Mutations in an antibody Fv modelled against a nucleotidyl transferase domain

The surface covered by the binder combined helices, strands and loops, with aromatic, aliphatic and charged side chains. It belonged to a polymerase nucleotidyl transferase domain-containing protein from Actinomycetes. All structures and binding effects described here were computed, not measured.

Target sequence: MTIDFDTLMPQLRALCEKYDVVELSVFGSVARGSDGPDSDVDLLYLLKPDTQIGLEFFGFQEELEDLLGRKVDVVPKKYLHWFIRDAVLAEAKDLHVAA

Starting heavy and light variable domains: VH: QVQLVQSGAEVKKPGSSVKVSCKASGGTFSKSLVSWVRQAPGQGLEWMGWIIPDYGITNYAQKFQGRVIITADESSNTAYMELNSLKSEDTAVYYCAKGRVNLIDNSSQGGGLNFPIWGQGTMVTVSS VL: DIVLTQTPLSLPVSLGDQASISCRSSQSLLQSDGNTYLHWYLQKPGQSPKLLIYKVSNRASGVPDRFSGSGSGTDFTLKISRVEAEDLGVYFCSQVSYDGVYTFGAGTKLELK

Folding the sequences together gives this model.
Amino acid sequence: MTIDFDTLMPQLRALCEKYDVVELSVFGSVARGSDGPDSDVDLLYLLKPDTQIGLEFFGFQEELEDLLGRKVDVVPKKYLHWFIRDAVLAEAKDLHVAA
Amino acid sequence: QVQLVQSGAEVKKPGSSVKVSCKASGGTFSKSLVSWVRQAPGQGLEWMGWIIPDYGITNYAQKFQGRVIITADESSNTAYMELNSLKSEDTAVYYCAKGRVNLIDNSSQGGGLNFPIWGQGTMVTVSS
Amino acid sequence: DIVLTQTPLSLPVSLGDQASISCRSSQSLLQSDGNTYLHWYLQKPGQSPKLLIYKVSNRASGVPDRFSGSGSGTDFTLKISRVEAEDLGVYFCSQVSYDGVYTFGAGTKLELK
């Protein structure tokens, strides 16, 4: 991976806690290690049970982009389309899992 | 109007490999599902696999698993299909086809998981 | 893999006839999202396939209204209300299953008597 997630982990954890995100994973080219410097970062997220997605979700994506210095695409795990679900989940690598 | 332009016909020996290209002209592969489908002379259509270029995610027909590699280069709007260990029964026209895909459930924008746009086909002949 | 069985394999017609082509799947094509991903393509001689009908009954852009699709579950039908010369060729049904695997029917050749 061209991104050092280990170095950024404290800030990633803080953002996940701020937005009630209990799981954050990377998939796509970054997860496979085939990304270039301009590749999007594809992230899969799961909210706390019974948390509803509000307009604040836009802020989560923006703060992730500021942190990672890359364009970020955030995808809700709960609503992942059946066509691609197994393929995405098979390659996803956990970045954050709440205790 | 998006067109898919494929590389030219190829003649190959058994045991060799072929790599066919498929370039989007007048559009991009953004939010696209790109599939490879072949047709042996006088036969029906046979799905080989697909790629979602945005994410590099692939799926292959079981028959071709281990012999086919589908890739894409988003910067050049080109998808590729490589078929290894060629046999005479691999003689066919190879089509690329594309449609739209969305990762999120409930999208209706062109997400019928079908292929409205097809390349012109590439004849691959495998003979000794 | 889901098997699609098309009948008939050859359908001789006169111009102006109504034509009906059947596609039967080895299991239900209804997905958890409530959609049925059964599509129809026409391949004219020397040409690439062309999408005609998607998700059972929706006509693709530019497809005349003499083409209609129907069905549910495992049984599907493509109808042409009045066959024209440009409709001749091989018709394929197609599906995608929940594991992302596509299959095609063997094709139905619509040809003049």

Residues were numbered sequentially along each chain, not by an antibody scheme. Each trial was built on and compared with the baseline, the best design up to that point. The first baseline was the starting design, which could not be placed reliably on the target.

Trial 1. Our calculations indicated that I to D at heavy position 104 (CDR-H3), with Y to H at light position 102 (CDR-L3), disfavored complex formation. Neither design had a dependable binding mode, so contacts could not explain the difference.

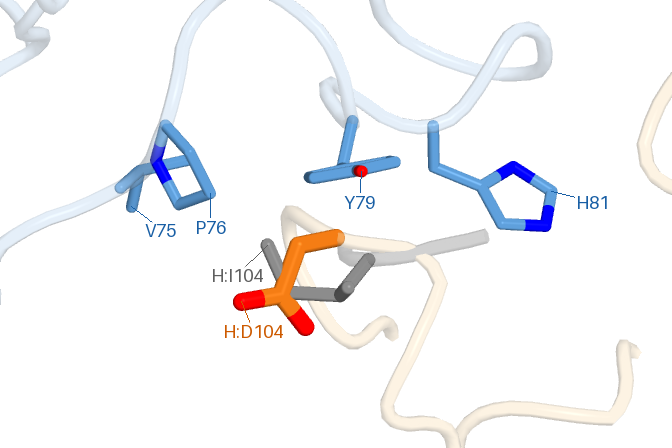
Heavy I to D at position 104 near target V75, P76, Y79 and H81, with the old side chain gray, the new one orange and target residues blue. Dashes in these pictures mark polar contacts in a single prediction; the text follows the consensus of the predictions, so the two can differ.

Trial 2. Following G to N at heavy position 56 (CDR-H2), I to L at heavy position 104 and Y to R at light position 37 (CDR-L1), predicted binding was reduced. Placement remained uncertain, leaving no contacts to interpret.

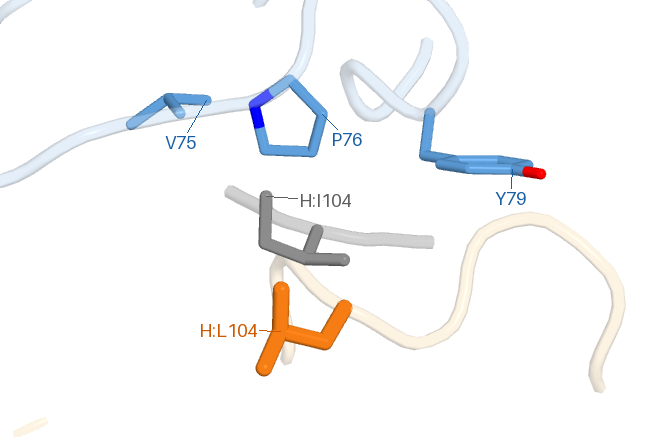
Heavy I to L at position 104 near target V75, P76 and Y79.

Trial 3. With I to R at heavy position 57 (CDR-H2) and G to K at light position 100 (CDR-L3), predicted binding rose sharply. A defined complex emerged, in which heavy R57 rested against target A87, while light K100 lay on target F83 and hydrogen-bonded to its backbone. Lysine offers a long aliphatic stem and a donor at its tip, a plausible advantage over glycine here, although neither mutation was tested alone. Both entered the baseline.

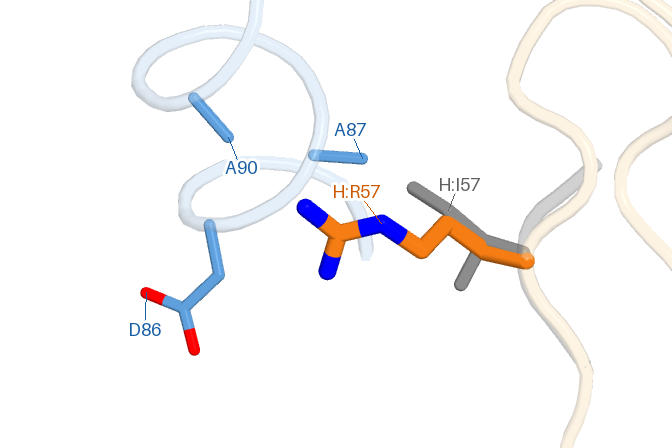
Heavy I to R at position 57 near target D86, A87 and A90, with the designs superimposed.

Trial 4. In simulations, the variant carrying D to G at heavy position 54 (CDR-H2), Q to K at light position 31 (CDR-L1) and S to K at light position 97 (CDR-L3) bound far less favorably than the baseline. Heavy G54 kept the backbone hydrogen bond to target R32, and both lysines met target W82 much as their predecessors had. However, light D33 and Y37 lost their hydrogen bonds to target H81, and light D33 no longer packed on target W82. These losses may have outweighed new heavy-chain packing on target V75 and F83.

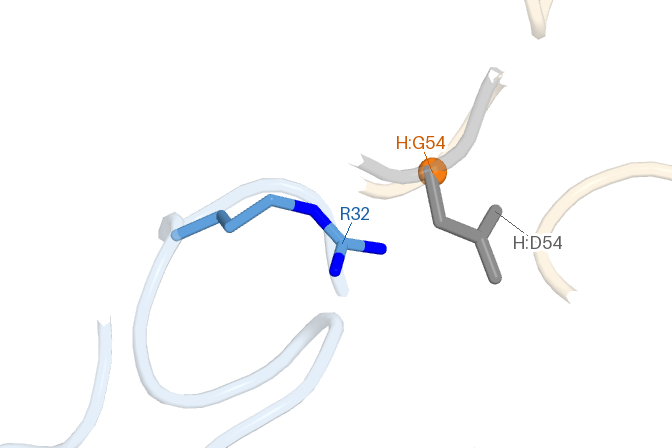
Heavy D to G at position 54 beside target R32.

Trial 5. I to V at heavy position 104, with N to D at light position 35 and T to S at light position 36 (both CDR-L1), left predicted affinity essentially unchanged. The shorter valine gave up target V75 but still touched P76. Neither light position engaged the target consistently, before or after. The baseline was kept.

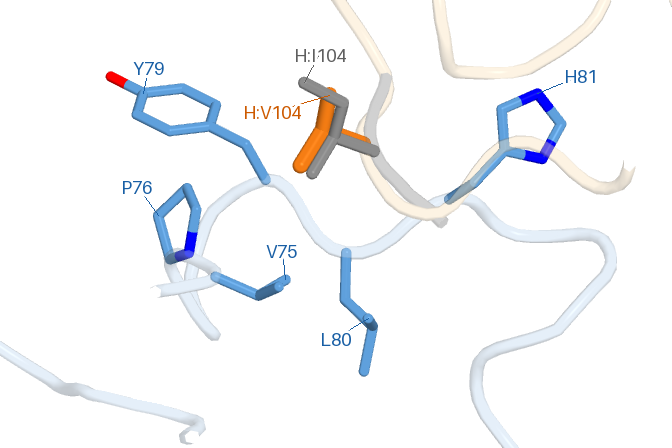
Heavy I to V at position 104 near target V75, P76 and Y79 to H81.

Trial 6. Our calculations indicated that L to F at heavy position 33 (CDR-H1), D to V at heavy position 54 and Y to Q at light position 37 strongly disfavored complex formation. The variant had no reliable placement. In the baseline, heavy L33 had packed on target F83 and heavy D54 had bonded through its backbone to target R32. Light Y37 had used its ring against target W82 while hydrogen-bonding to H81, a dual role that glutamine might fill poorly.

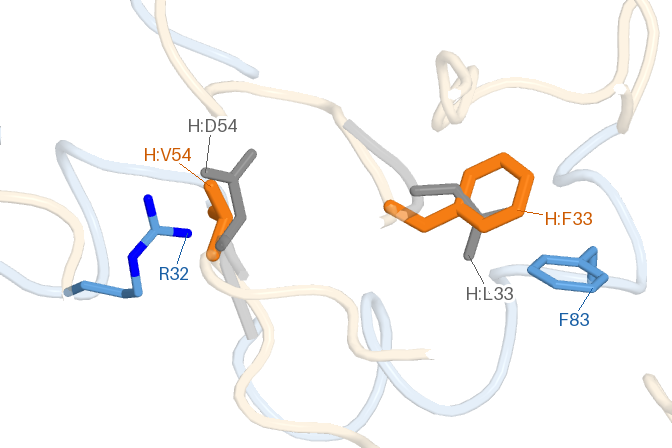
Heavy D to V at position 54 and L to F at position 33 near target R32 and F83, with the designs superimposed.

Trial 7. Following K to I at heavy position 31 (CDR-H1), Y to F at light position 37 and Y to W at light position 98 (CDR-L3), predicted binding was greatly reduced. No dependable complex remained. Heavy K31 and light Y98 had only grazed target D42 and W82, respectively, so one plausible cause was removal of the light Y37 hydroxyl, the likely partner of target H81.

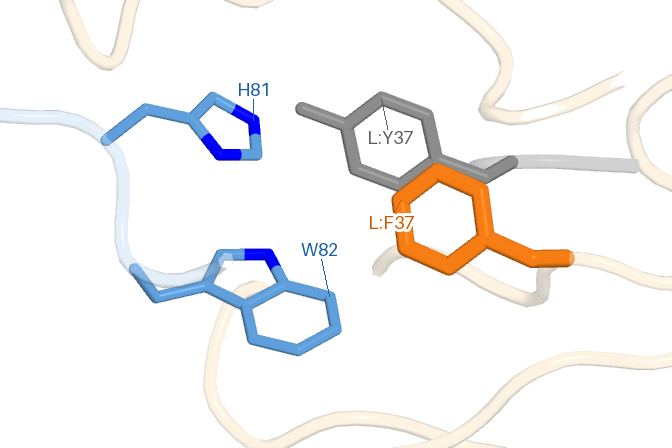
Light Y to F at position 37 beside target H81 and W82.

Trial 8. With Y to N at heavy position 55 (CDR-H2) and Y to R at light position 37, predicted binding fell steeply. Heavy Y55 had lain across target I84, A87, V88 and E91, whereas asparagine made only glancing contacts. Light R37 still bonded to target H81 but no longer packed on W82. Light D33 lost its hold on both, although light Y98 moved against target W82. Disruption of CDR-L1 probably contributed to the decline.

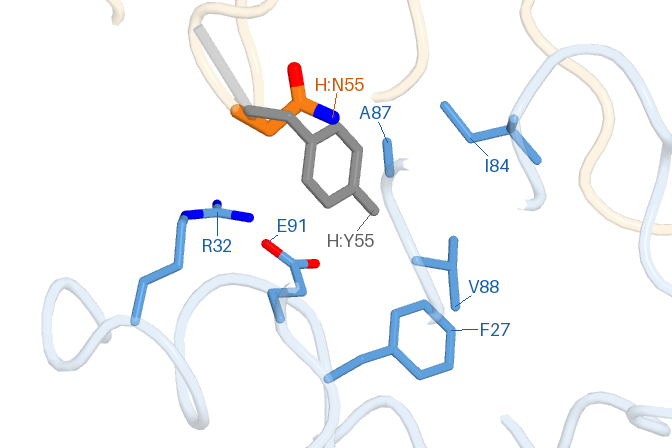
Heavy Y to N at position 55 near target F27, R32, I84, A87, V88 and E91.

Trial 9. In simulations, the variant with I to K at heavy position 104 and K to I at light position 100 bound much less favorably and could not be positioned with confidence. The first mutation put a charge where isoleucine had touched nonpolar target V75 and P76. The second removed the side-chain donor for the target F83 backbone. Either could have been responsible.

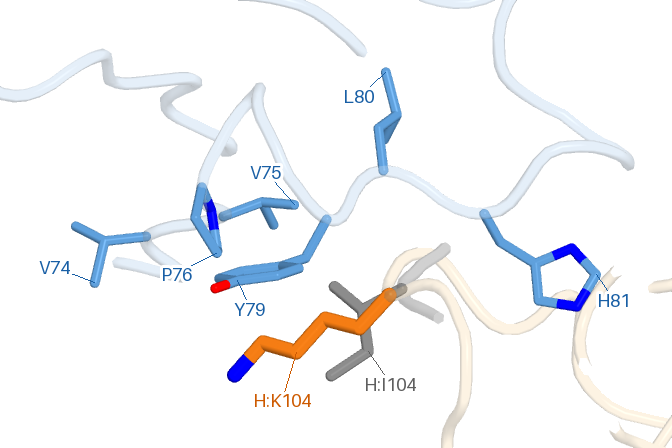
Heavy I to K at position 104 near target V74 to P76 and Y79 to H81.

Trial 10. D to N at heavy position 105 (CDR-H3), Y to K at light position 37 and Y to G at light position 98 greatly weakened predicted affinity. The binding mode became uncertain. Heavy D105 had paired with target Y79 backbone to backbone, which asparagine could also do in principle. Losing the two tyrosine rings near target W82 was perhaps the greater cost.

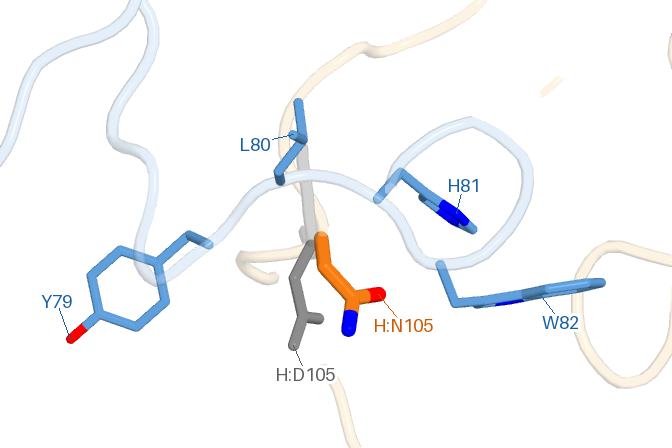
Heavy D to N at position 105 near target Y79 to W82.

Trial 11. Our calculations indicated that D to Q at heavy position 54 and K to L at light position 100 strongly disfavored complex formation. No reliable arrangement was found. Leucine, like isoleucine, could not supply the lysine's hydrogen bond to target F83, while glutamine removed a negative charge near target R32.

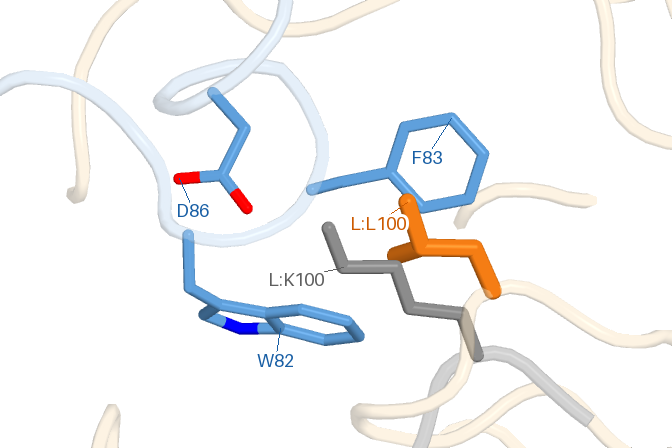
Light K to L at position 100 near target W82, F83 and D86.

Trial 12. Following Y to G at heavy position 55, N to P at heavy position 102 and L to F at heavy position 103 (the latter two in CDR-H3), predicted binding was enhanced. Proline packed on target H81 and F83, where asparagine had only brushed H81 and I84. Phenylalanine kept leucine's contacts with target F27 and I84 and its backbone bond to H81, and also reached V75 and V88. Fuller coverage of this hydrophobic patch apparently offset the lost heavy Y55 packing, along with hydrogen bonds lost from heavy D54 and light D33. All three mutations were carried forward.

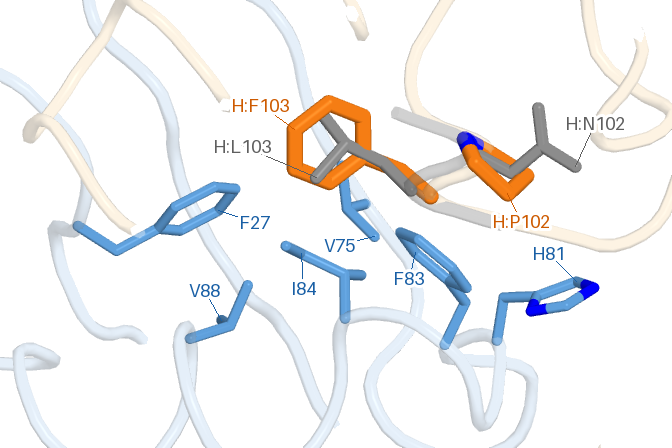
Heavy L to F at position 103 and N to P at position 102 among target F27, V75, H81, F83, I84 and V88.

Trial 13. With W to F at heavy position 50 (CDR-H2), L to M at heavy position 113 (CDR-H3) and Y to I at light position 37, predicted binding declined. Both heavy replacements preserved their packing, on target F83 and on W82 and F83 respectively, and methionine added H81. Light I37, however, lost touch with target H81 and W82, and light D33 released W82, suggesting that the cost lay in CDR-L1.

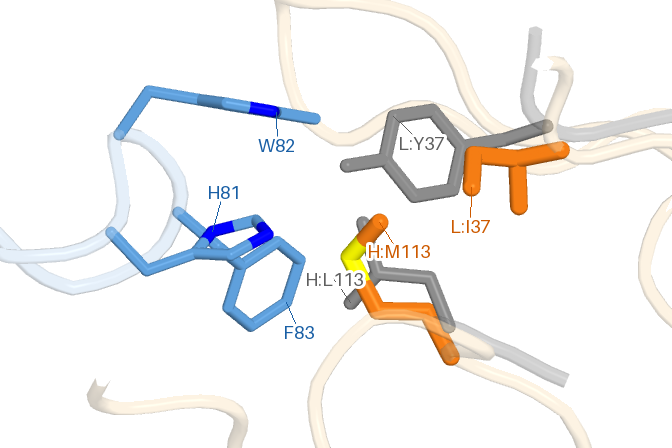
Heavy L to M at position 113 and light Y to I at position 37 near target H81, W82 and F83.

Trial 14. In simulations, the variant combining R to I at heavy position 57, I to K at heavy position 104 and K to I at light position 100 bound far less favorably. Heavy I57 still met target A87, heavy K104 touched target V75 and P76, and light I100 packed on target W82 and F83. Yet the bond to the target F83 backbone vanished, as did heavy P102 packing on that residue. Contacts gained elsewhere evidently did not compensate.

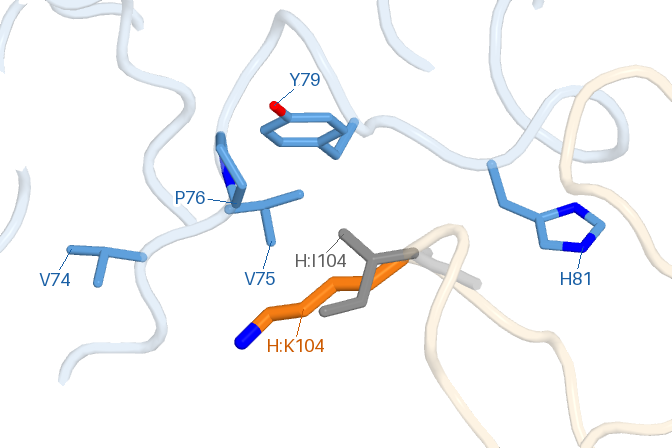
Heavy I to K at position 104 near target V74 to P76, Y79 and H81.

Trial 15. D to K at heavy position 54 and R to P at heavy position 57 sharply weakened predicted affinity. Heavy D54 had formed a salt bridge with target R32 while sitting near the like-charged D42. Lysine bridged to target D42 instead, but heavy K31 lost its own bridge there, so the exchange may have gained nothing. Proline kept contact with target A87 but could have strained CDR-H2, and heavy P102 slipped off target F83.

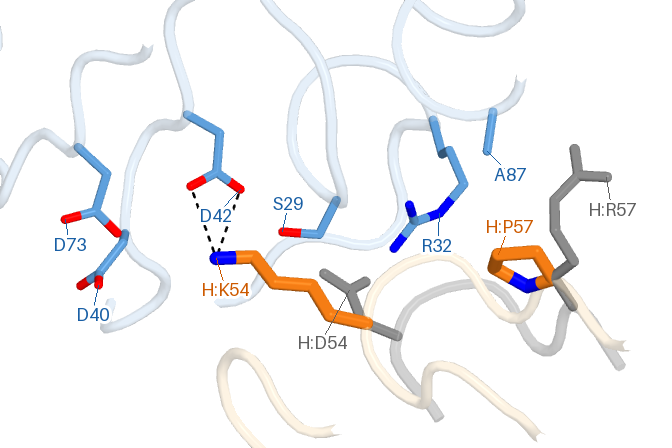
Heavy D to K at position 54 and R to P at position 57 near target S29, R32, D40, D42, D73 and A87.

Trial 16. Our calculations indicated that D to E at heavy position 105, with Y to K at light position 98, favored complex formation. Aspartate had only skimmed target Y79 and H81 in this baseline. Glutamate, one methylene longer, packed on both, bonded backbone to backbone with Y79 and reached target R85 to form a salt bridge. Light position 98 remained in marginal contact with target W82, so the gain probably came from the glutamate. Both mutations joined the baseline.

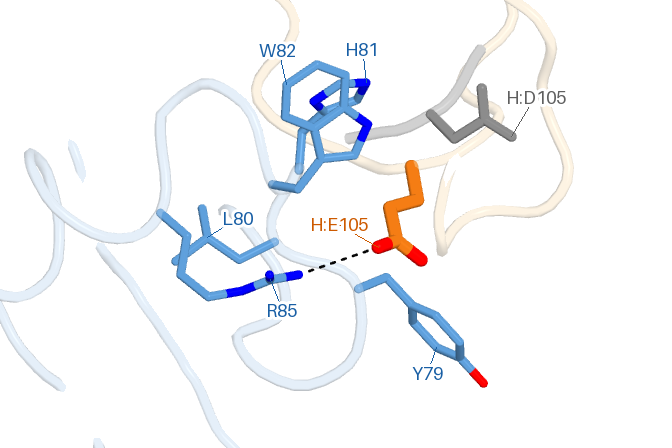
Heavy D to E at position 105 near target Y79 to W82 and R85.

Trial 17. Following I to V at heavy position 104 and S to R at heavy position 108 (CDR-H3), predicted binding was about the same. Valine again kept target P76 and relinquished V75, while heavy position 108 made no lasting contact as either residue. The baseline was retained.

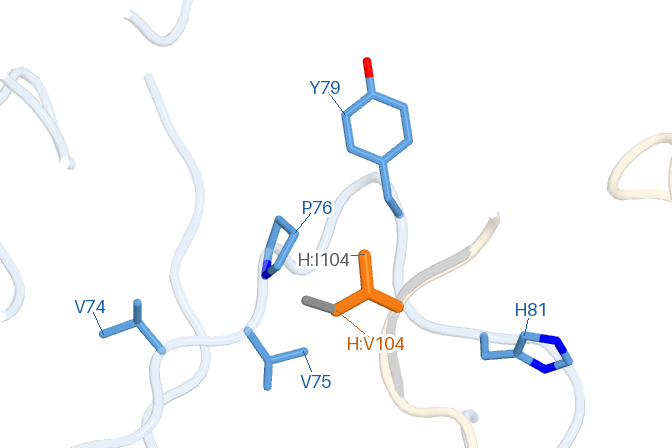
Heavy I to V at position 104 near target V74 to P76, Y79 and H81.

The best design overall came from trial 16 and carried the mutations of trials 3, 12 and 16. It had a confidently modelled interface and was predicted to bind far better than the starting design.

Final sequences: VH: QVQLVQSGAEVKKPGSSVKVSCKASGGTFSKSLVSWVRQAPGQGLEWMGWIIPDGGRTNYAQKFQGRVIITADESSNTAYMELNSLKSEDTAVYYCAKGRVPFIENSSQGGGLNFPIWGQGTMVTVSS VL: DIVLTQTPLSLPVSLGDQASISCRSSQSLLQSDGNTYLHWYLQKPGQSPKLLIYKVSNRASGVPDRFSGSGSGTDFTLKISRVEAEDLGVYFCSQVSKDKVYTFGAGTKLELK

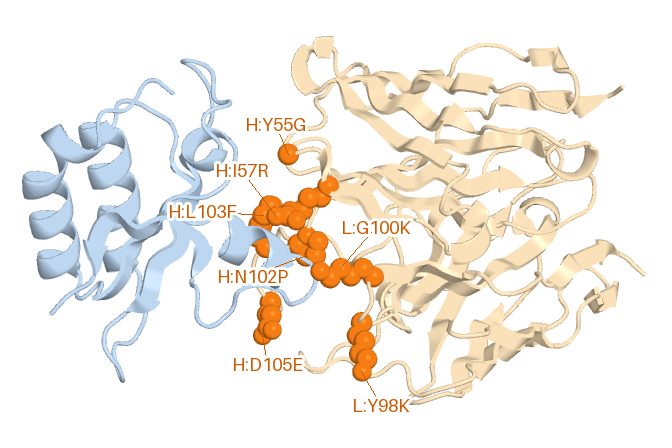
The final complex, with the target pale blue, the binder pale orange and side chains differing from the start as orange spheres.

The predictions favored a binder that enclosed target H81, W82 and F83 from both chains, although combined mutations left individual contributions uncertain. On the light chain, this meant a hydrogen-bonding aromatic at position 37, supported by Q31 and D33, and a long donor such as lysine at position 100 for the target F83 backbone. On the heavy chain, it meant nonpolar packing from L33, W50, P102 and L113, with a large aromatic at position 103 covering target F27, V75, I84 and V88.

Around this core, the predictions favored matched charges: heavy E105 for target R85, heavy D54 for target R32, and heavy K31 for target D42 and D73. Heavy R57 rested on target A87, heavy position 104 tolerated isoleucine or valine, and heavy position 55 did not need a ring once P102 and F103 were present. The changes to avoid were those seen only in poorer variants, chiefly replacing light Y37 or heavy D54, making light position 100 purely hydrophobic, and placing a charge at heavy position 104.